Substitutions in a minibinder against SpoVG

The target was the putative septation protein SpoVG from Eubacteriales.

Target sequence: MAKAQTQAAKQAAPEKTAEQNPVNYDVRIFNAKSSGTQRATASVNINGAFAVRGVKVLESNKGLFVAMPQYKVGSEYKDICFPCTKESREQFNAAVMKAYEQTLSQTHTQAEAPTPQRTQTMSGQSM

Starting binder sequence: GDDDDDDAINKLLIAIGELKEALIDDDREAAREAIKAARKLFKKLKPSEKVKFYRKQYKKYYKKFAAKAS

The predicted pose of the binder on its target:
Amino acid sequence: MAKAQTQAAKQAAPEKTAEQNPVNYDVRIFNAKSSGTQRATASVNINGAFAVRGVKVLESNKGLFVAMPQYKVGSEYKDICFPCTKESREQFNAAVMKAYEQTLSQTHTQAEAPTPQRTQTMSGQSM
Amino acid sequence: GDDDDDDAINKLLIAIGELKEALIDDDREAAREAIKAARKLFKKLKPSEKVKFYRKQYKKYYKKFAAKAS
């Protein structure tokens, strides 16, 4: 009589709900350049609730690489935070890359009208 | 560091990051490529406190790679 509860059992796949709830990344790009080994610095807000600063967009021979901020511990550097699965890394990186490319496109559009560089000064966001 | 050292440091950051990512993904070929790139960069770089810090970070990841190979 009471054994029927074991058949409903497996709880209908709760992991499906978690994977169908994609993480929202709001990315801000600073000091964007179209050349050189450091292409930009980024700040990433995750789900409107968690901010990561000091993300770097670097030039790789395979394209751009998103480098996480590091901190100094004793005599070594460690990543402060990082996407810990391939899927989350791909999503995080794609958001940063999209924001970087979008920023370059806006800069190139403005630069075609020869009014360059009214914003070459740092805005104090490298912290 | 000089400007040339900053460029090589950025490339070293990439190589070490790619090694970390390859370990997360269990991608042994990507890990070997990242190790090769990092070793090449360490040969080019002048000794400095910053390079020593990155070498320690690299060695921790290399040990993880080597432990899985055996």
């Amino acid at each position: 009589m009471a054994k029927a509860q074991t058949q409903a059992a497996k709880q209908a796949a709760p992991e499906k709900t978690a994977e169908q709830n994609p993480v929202n990344y709001d990315v801000r790009i600073f000091n964007a350049k179209s050349s050189g080994t450091q292409r930009a610095t980024a700040s990433v807000n995750i789900n409107g609730a968690f901010a990561v600063r000091g993300v770097k967009v670097l030039e790789s021979n395979k394209g751009l690489f998103v480098a996480m901020p590091q901190y100094k511990v004793g005599s070594e550097y460690k990543d402060i935070c990082f996407p810990c699965t391939k899927e989350s890394r791909e999503q995080f990186n794609a958001a940063v890359m999209k924001a970087y490319e979008q920023t370059l496109s806006q800069t190139h559009t403005q630069a075609e009208a020869p009014t360059p560089q009214r914003t070459q000064t740092m805005s104090g966001q490298s912290m | 560091g000089d400007d040339d050292d900053d460029d090589a440091i950025n490339k070293l950051l990439i190589a070490i990051g790619e090694l970390k990512e390859a370990l997360i993904d269990d991608d042994r070929e990507a890990a070997r490529e990242a190790i090769k790139a990092a070793r090449k960069l360490f040969k080019k770089l002048k000794p400095s406190e910053k390079v020593k810090f990155y070498r320690k970070q690299y060695k921790k990841y290399y040990k993880k790679f080597a432990a899985k190979a055996s």

All structures and binding effects described here were computed, and none were measured.

The first design carried Q57N, in the binder's third helix, and predicted affinity fell sharply. Q57 had hydrogen-bonded to target Q70 and rested against Y77. Asparagine, one methylene shorter, instead bonded to the Y77 backbone and touched E76. In the first helix, binder N10 also lost its bond to target T37, and L13 slipped off target L58, so the cost may have been spread across the interface. The starting design remained the running best.

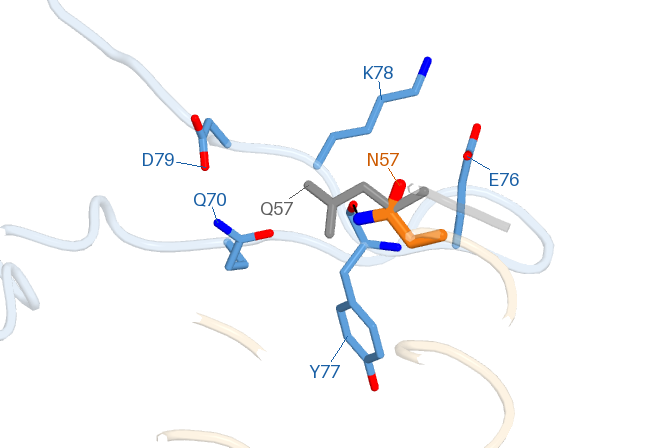
Q57N near target Q70, E76 and Y77, with the old side chain in gray, the new one in orange and target residues in blue. Here and below, any dashes link polar atoms that lie close in one sampled model; the text goes by what most predictions agree on, which may be fewer bonds.

F53W, also in the third helix, was predicted to impair binding severely. The phenylalanine had lain against target K72, S75, E76 and Y77. With tryptophan, the binder could not be placed reliably, so there were no new contacts to inspect. The bulkier double ring may have fitted this surface poorly, and it was not kept.

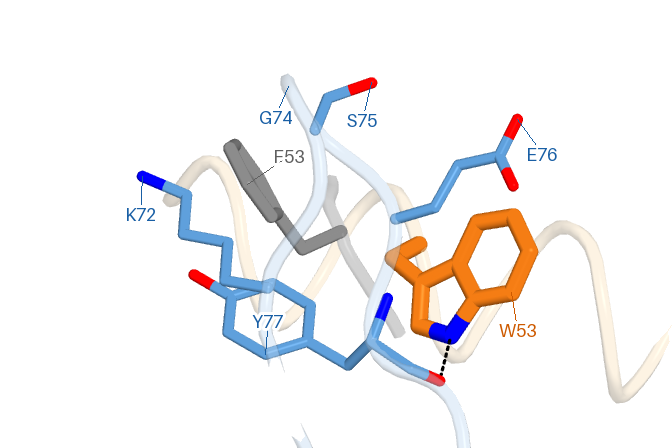
F53W with target K72, S75, E76 and Y77.

N10T, in the first helix, was strongly disfavored by the calculation and discarded. N10 had hydrogen-bonded to target T37 and touched L58, whereas the variant gave no trustworthy binding geometry. Threonine can form hydrogen bonds too, but it has less reach and its branched shape is less comfortable in a helix, either of which could have mattered.

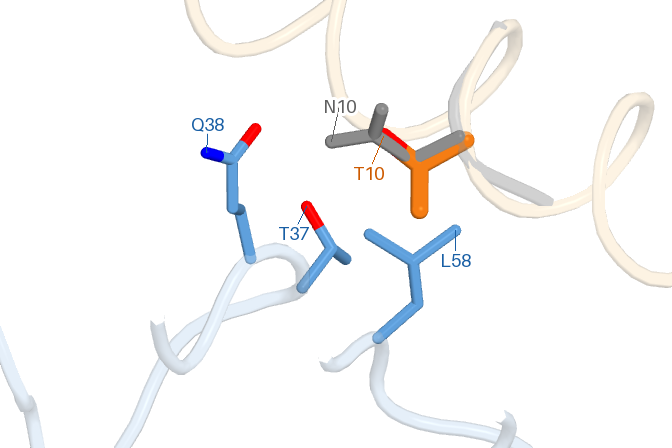
N10T, overlaid on the earlier design's pose, near target T37 and L58.

Combining D7E, E21P and F53P lowered predicted affinity by a large margin. E7 only grazed target T37, to which D7 had hydrogen-bonded. P21 still touched target R89 but gave up the salt bridge and the contact with F65, while P53 retained only target E76 and Y77. Binder N10 and Q57 lost their bonds to target T37 and Q70. Prolines disrupt helical hydrogen bonding and were plausible culprits, though no substitution was isolated. None was kept.

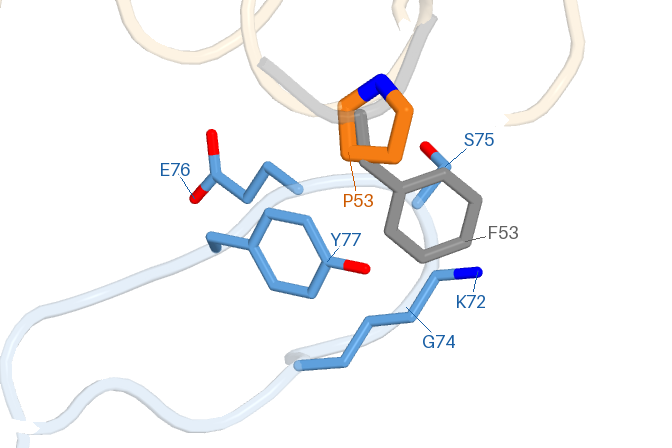
F53P beside target K72, S75, E76 and Y77.

With E33A, in the second helix, predicted binding was essentially unchanged. Neither glutamate nor alanine made a persistent contact with the target, so there was apparently little to lose in this background. E33 stayed.

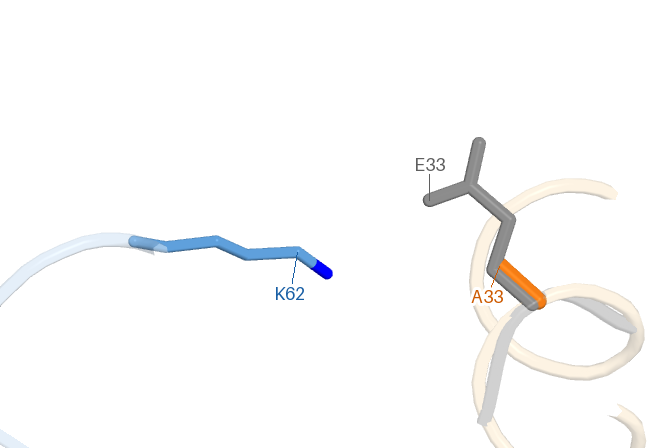
E33A and target K62.

K56N, in the third helix, was predicted to strengthen binding. The binder's lysine had hydrogen-bonded to target S75 and leaned on S75 and E76. Asparagine kept a bond to S75 and the E76 contact, and also bonded to the S75 backbone. A compact amide can both donate and accept hydrogen bonds, which probably suited this loop. This design became the running best.

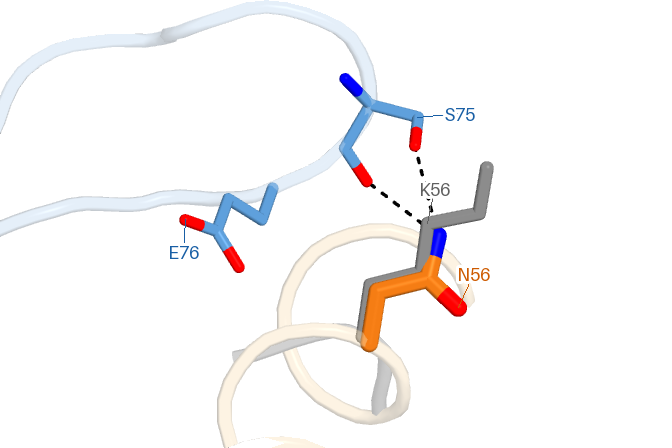
K56N next to target S75 and E76.

Predicted affinity rose with L13R, in the first helix. Leucine had made a hydrophobic contact with target L58, while the longer arginine reached the backbone of target M68 and hydrogen-bonded to it. Meanwhile, binder Y54 replaced Q57 as the hydrogen-bonding partner of target Q70. These changes seemingly outweighed having the new positive charge close to the target's K56. R13 was carried forward.

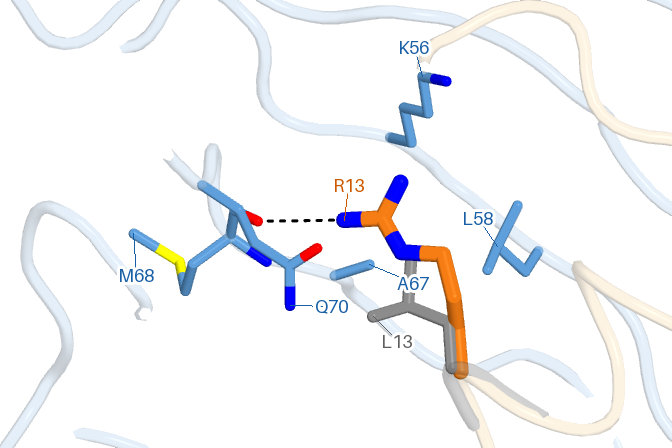
L13R among target K56, L58, M68 and Q70.

Together, I14A, E21Y and Q57N were predicted to improve binding. A14 kept isoleucine's contacts with target S60 and F65 but not L58, which binder R13 now touched. Y21 gave up glutamate's salt bridge to target R89 but lay against F65 and R89, reasonable neighbors for an aromatic ring. Elsewhere, binder K11 gained a salt bridge to target E59, while I24 drew back from target F82 and N56 fitted less closely against S75 and E76.

N57 bonded to the target's Y77 backbone and touched that residue, just as Q57 had been doing in the running best. With Y54 now serving target Q70, shortening residue 57 may have cost less than in the first design. No single substitution could be credited, and all three entered the running best.

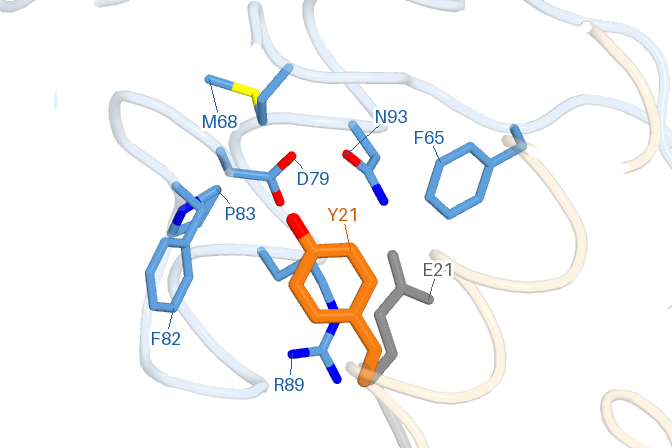
E21Y with target F65, F82 and R89.

K60R, in the third helix, made no appreciable difference to predicted affinity. Both residues touched target E76 and formed a salt bridge with it, suggesting that either positive side chain would serve. Binder N57 also picked up contact with E76, without evident benefit. Lysine was retained.

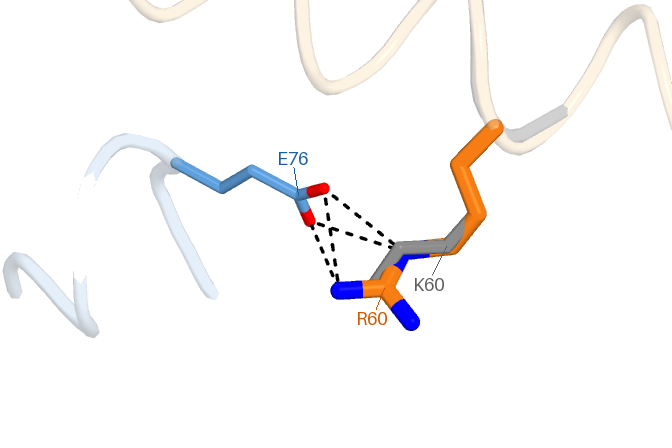
K60R and target E76.

The design with K11L, I24V and N56L was predicted to weaken binding. L11 still touched target T37 and E59 but could not form the salt bridge. L56 rested on target S75 without asparagine's hydrogen bonds. Position 24 stayed marginal, brushing target R89 instead of F82 and C84. Binder E33 and E49 also lost the salt bridges they had by then formed with target K62 and K72, and K20 left target F82. New contacts from binder A14 and E18 evidently did not compensate. Lost polar interactions were a likely cause, but the substitutions could not be separated, and all were dropped.

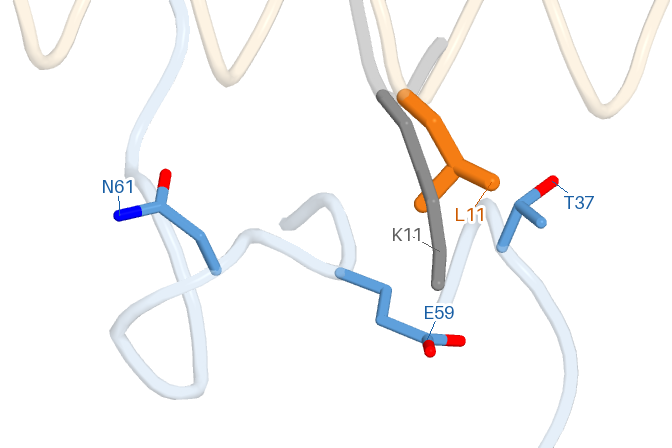
K11L near target T37, E59 and N61.

K11R left predicted binding about where it was. Arginine reproduced lysine's contacts with target T37 and E59, including the salt bridge, consistent with a site that accepts either long, positive side chain. K11 stayed.

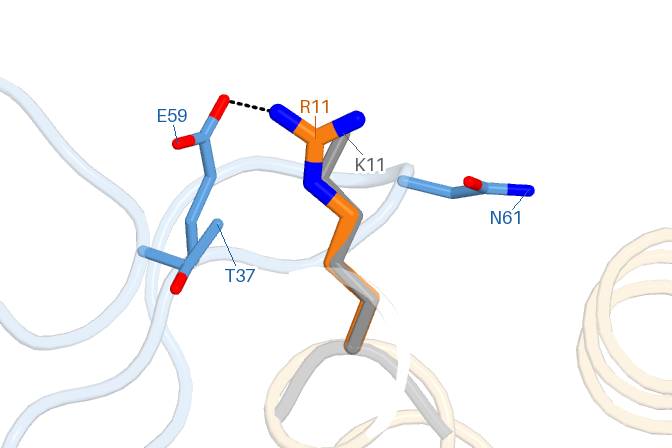
K11R near target T37, E59 and N61.

The calculation was largely indifferent to F53R. Arginine covered the same target residues as phenylalanine, K72, S75, E76 and Y77, and added hydrogen bonds to the G74 and E76 backbone. Binder E33 and N56 gained some contact, but E49 lost its salt bridge to target K72, so gains and losses may have cancelled. F53 was retained, although an aromatic ring appeared unnecessary.

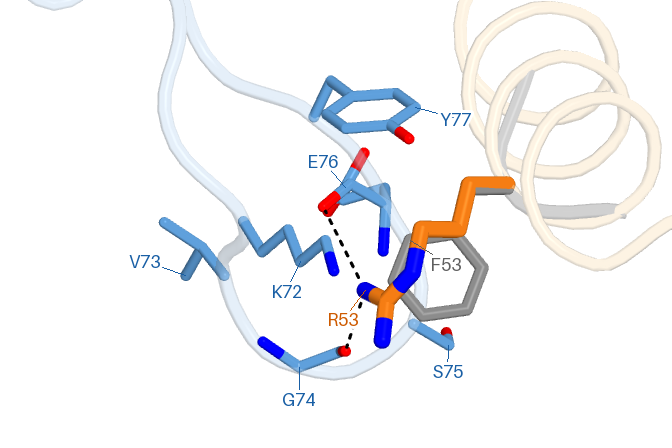
F53R with target K72, G74, S75, E76 and Y77.

Predicted affinity fell steeply when D7E, N10F and A14K were combined in the first helix. E7 and F10 still touched target T37, but the hydrogen bonds from both positions were gone. K14 kept target F65 and lost S60. Binder K11 shifted from target T37 and E59 toward S60 and N61, breaking its salt bridge, and binder K60 came near the like charge of target K78. The lost bonds to T37 echoed earlier setbacks, though the blame could not be apportioned. The running best was unchanged.

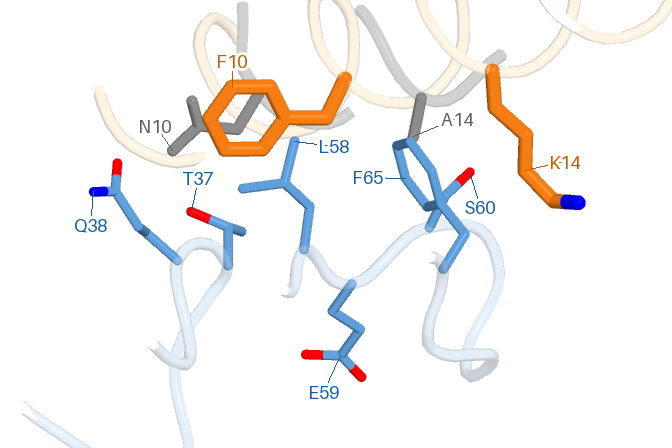
N10F and A14K with target T37, L58, E59, S60 and F65.

I24M, in the first helix, had little effect on predicted binding and was not adopted. Isoleucine had only skimmed target F82 and C84, whereas the longer, flexible methionine settled against both. The contacts did not explain why this closer fit brought no gain.

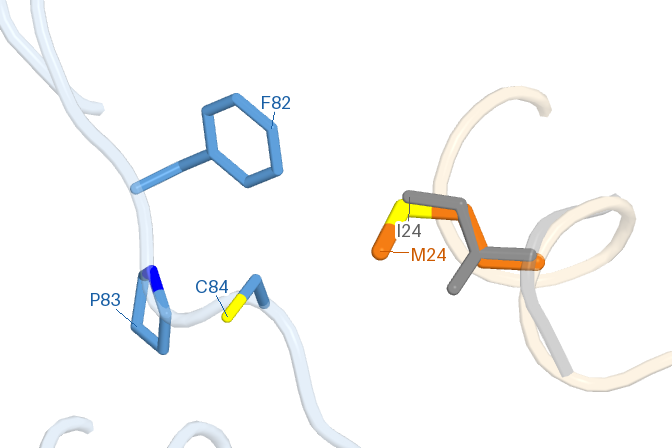
I24M beside target F82, P83 and C84.

For A37S, in the second helix, predicted affinity held steady. Alanine had been at the fringe of target N61, and the serine hydroxyl hydrogen-bonded to it. Such a bond may merely have replaced one to water. A37 was kept.

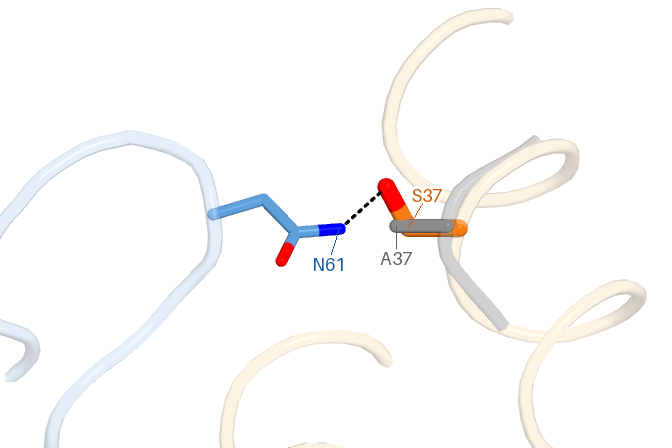
A37S and target N61.

N56D was predicted to impair binding. Asparagine's hydrogen bonds to target S75 disappeared, and aspartate found no lasting contact. Although similar in shape, aspartate lacks the amide's donor group and may have been repelled by target E76. Binder E49 and Y54 also lost their links to target K72 and Q70. N56 stayed.

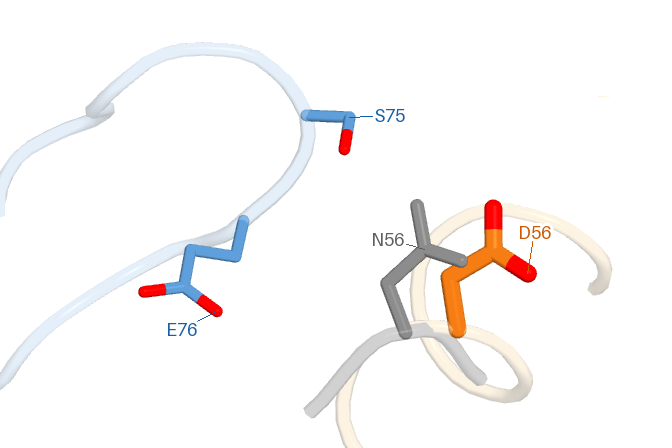
N56D next to target S75 and E76.

F53L was neither favored nor disfavored by the calculation. Leucine touched target K72, S75, E76 and Y77 as phenylalanine had, although binder N56 lost a hydrogen bond to S75. As with arginine, covering this surface seemed to matter more than having a ring. The substitution was not carried forward.

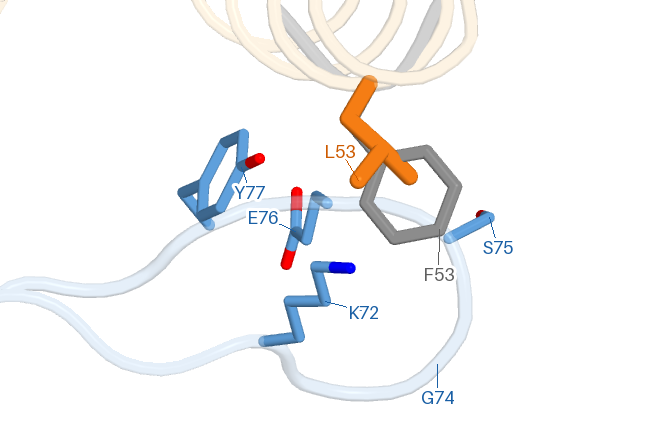
F53L with target K72, S75, E76 and Y77.

The overall best design carried L13R, I14A, E21Y, K56N and Q57N. It was predicted to bind far better than the starting design, and its interface was modelled with confidence.

Final binder sequence: GDDDDDDAINKLRAAIGELKYALIDDDREAAREAIKAARKLFKKLKPSEKVKFYRNNYKKYYKKFAAKAS

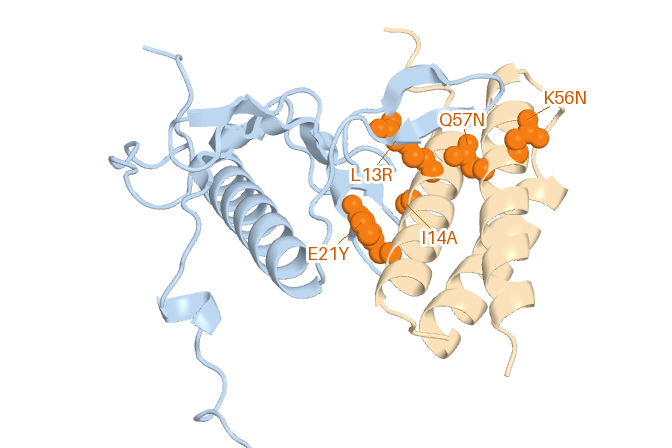
The final complex, with the target in pale blue, the binder in pale orange and side chains that differ from the start as orange spheres.

For this target, the predictions favored an interface carried mainly by the binder's first and third helices. In the first, they favored D7 and N10 hydrogen-bonding to target T37, lysine or arginine at 11 opposite target E59, and arginine at 13 reaching the target's M68 backbone. A small residue at 14 and tyrosine at 21, both against target F65, were favored as part of a combination. Binder K20 and D25 formed salt bridges to target D79 and R89, but were never varied.

In the third helix, the predictions favored a neutral amide at 56 for target S75, and accepted phenylalanine, leucine or arginine at 53 and either lysine or arginine at 60 opposite target E76. Asparagine at 57 was accepted in a combination where binder Y54 bonded to target Q70, but strongly disfavored alone in the starting design. The predictions also argued against tryptophan at 53, threonine at 10 and aspartate at 56, and against combinations that put prolines in the helices or replaced polar partners with hydrophobic residues. Extra contacts at 24 and 37 brought no predicted advantage.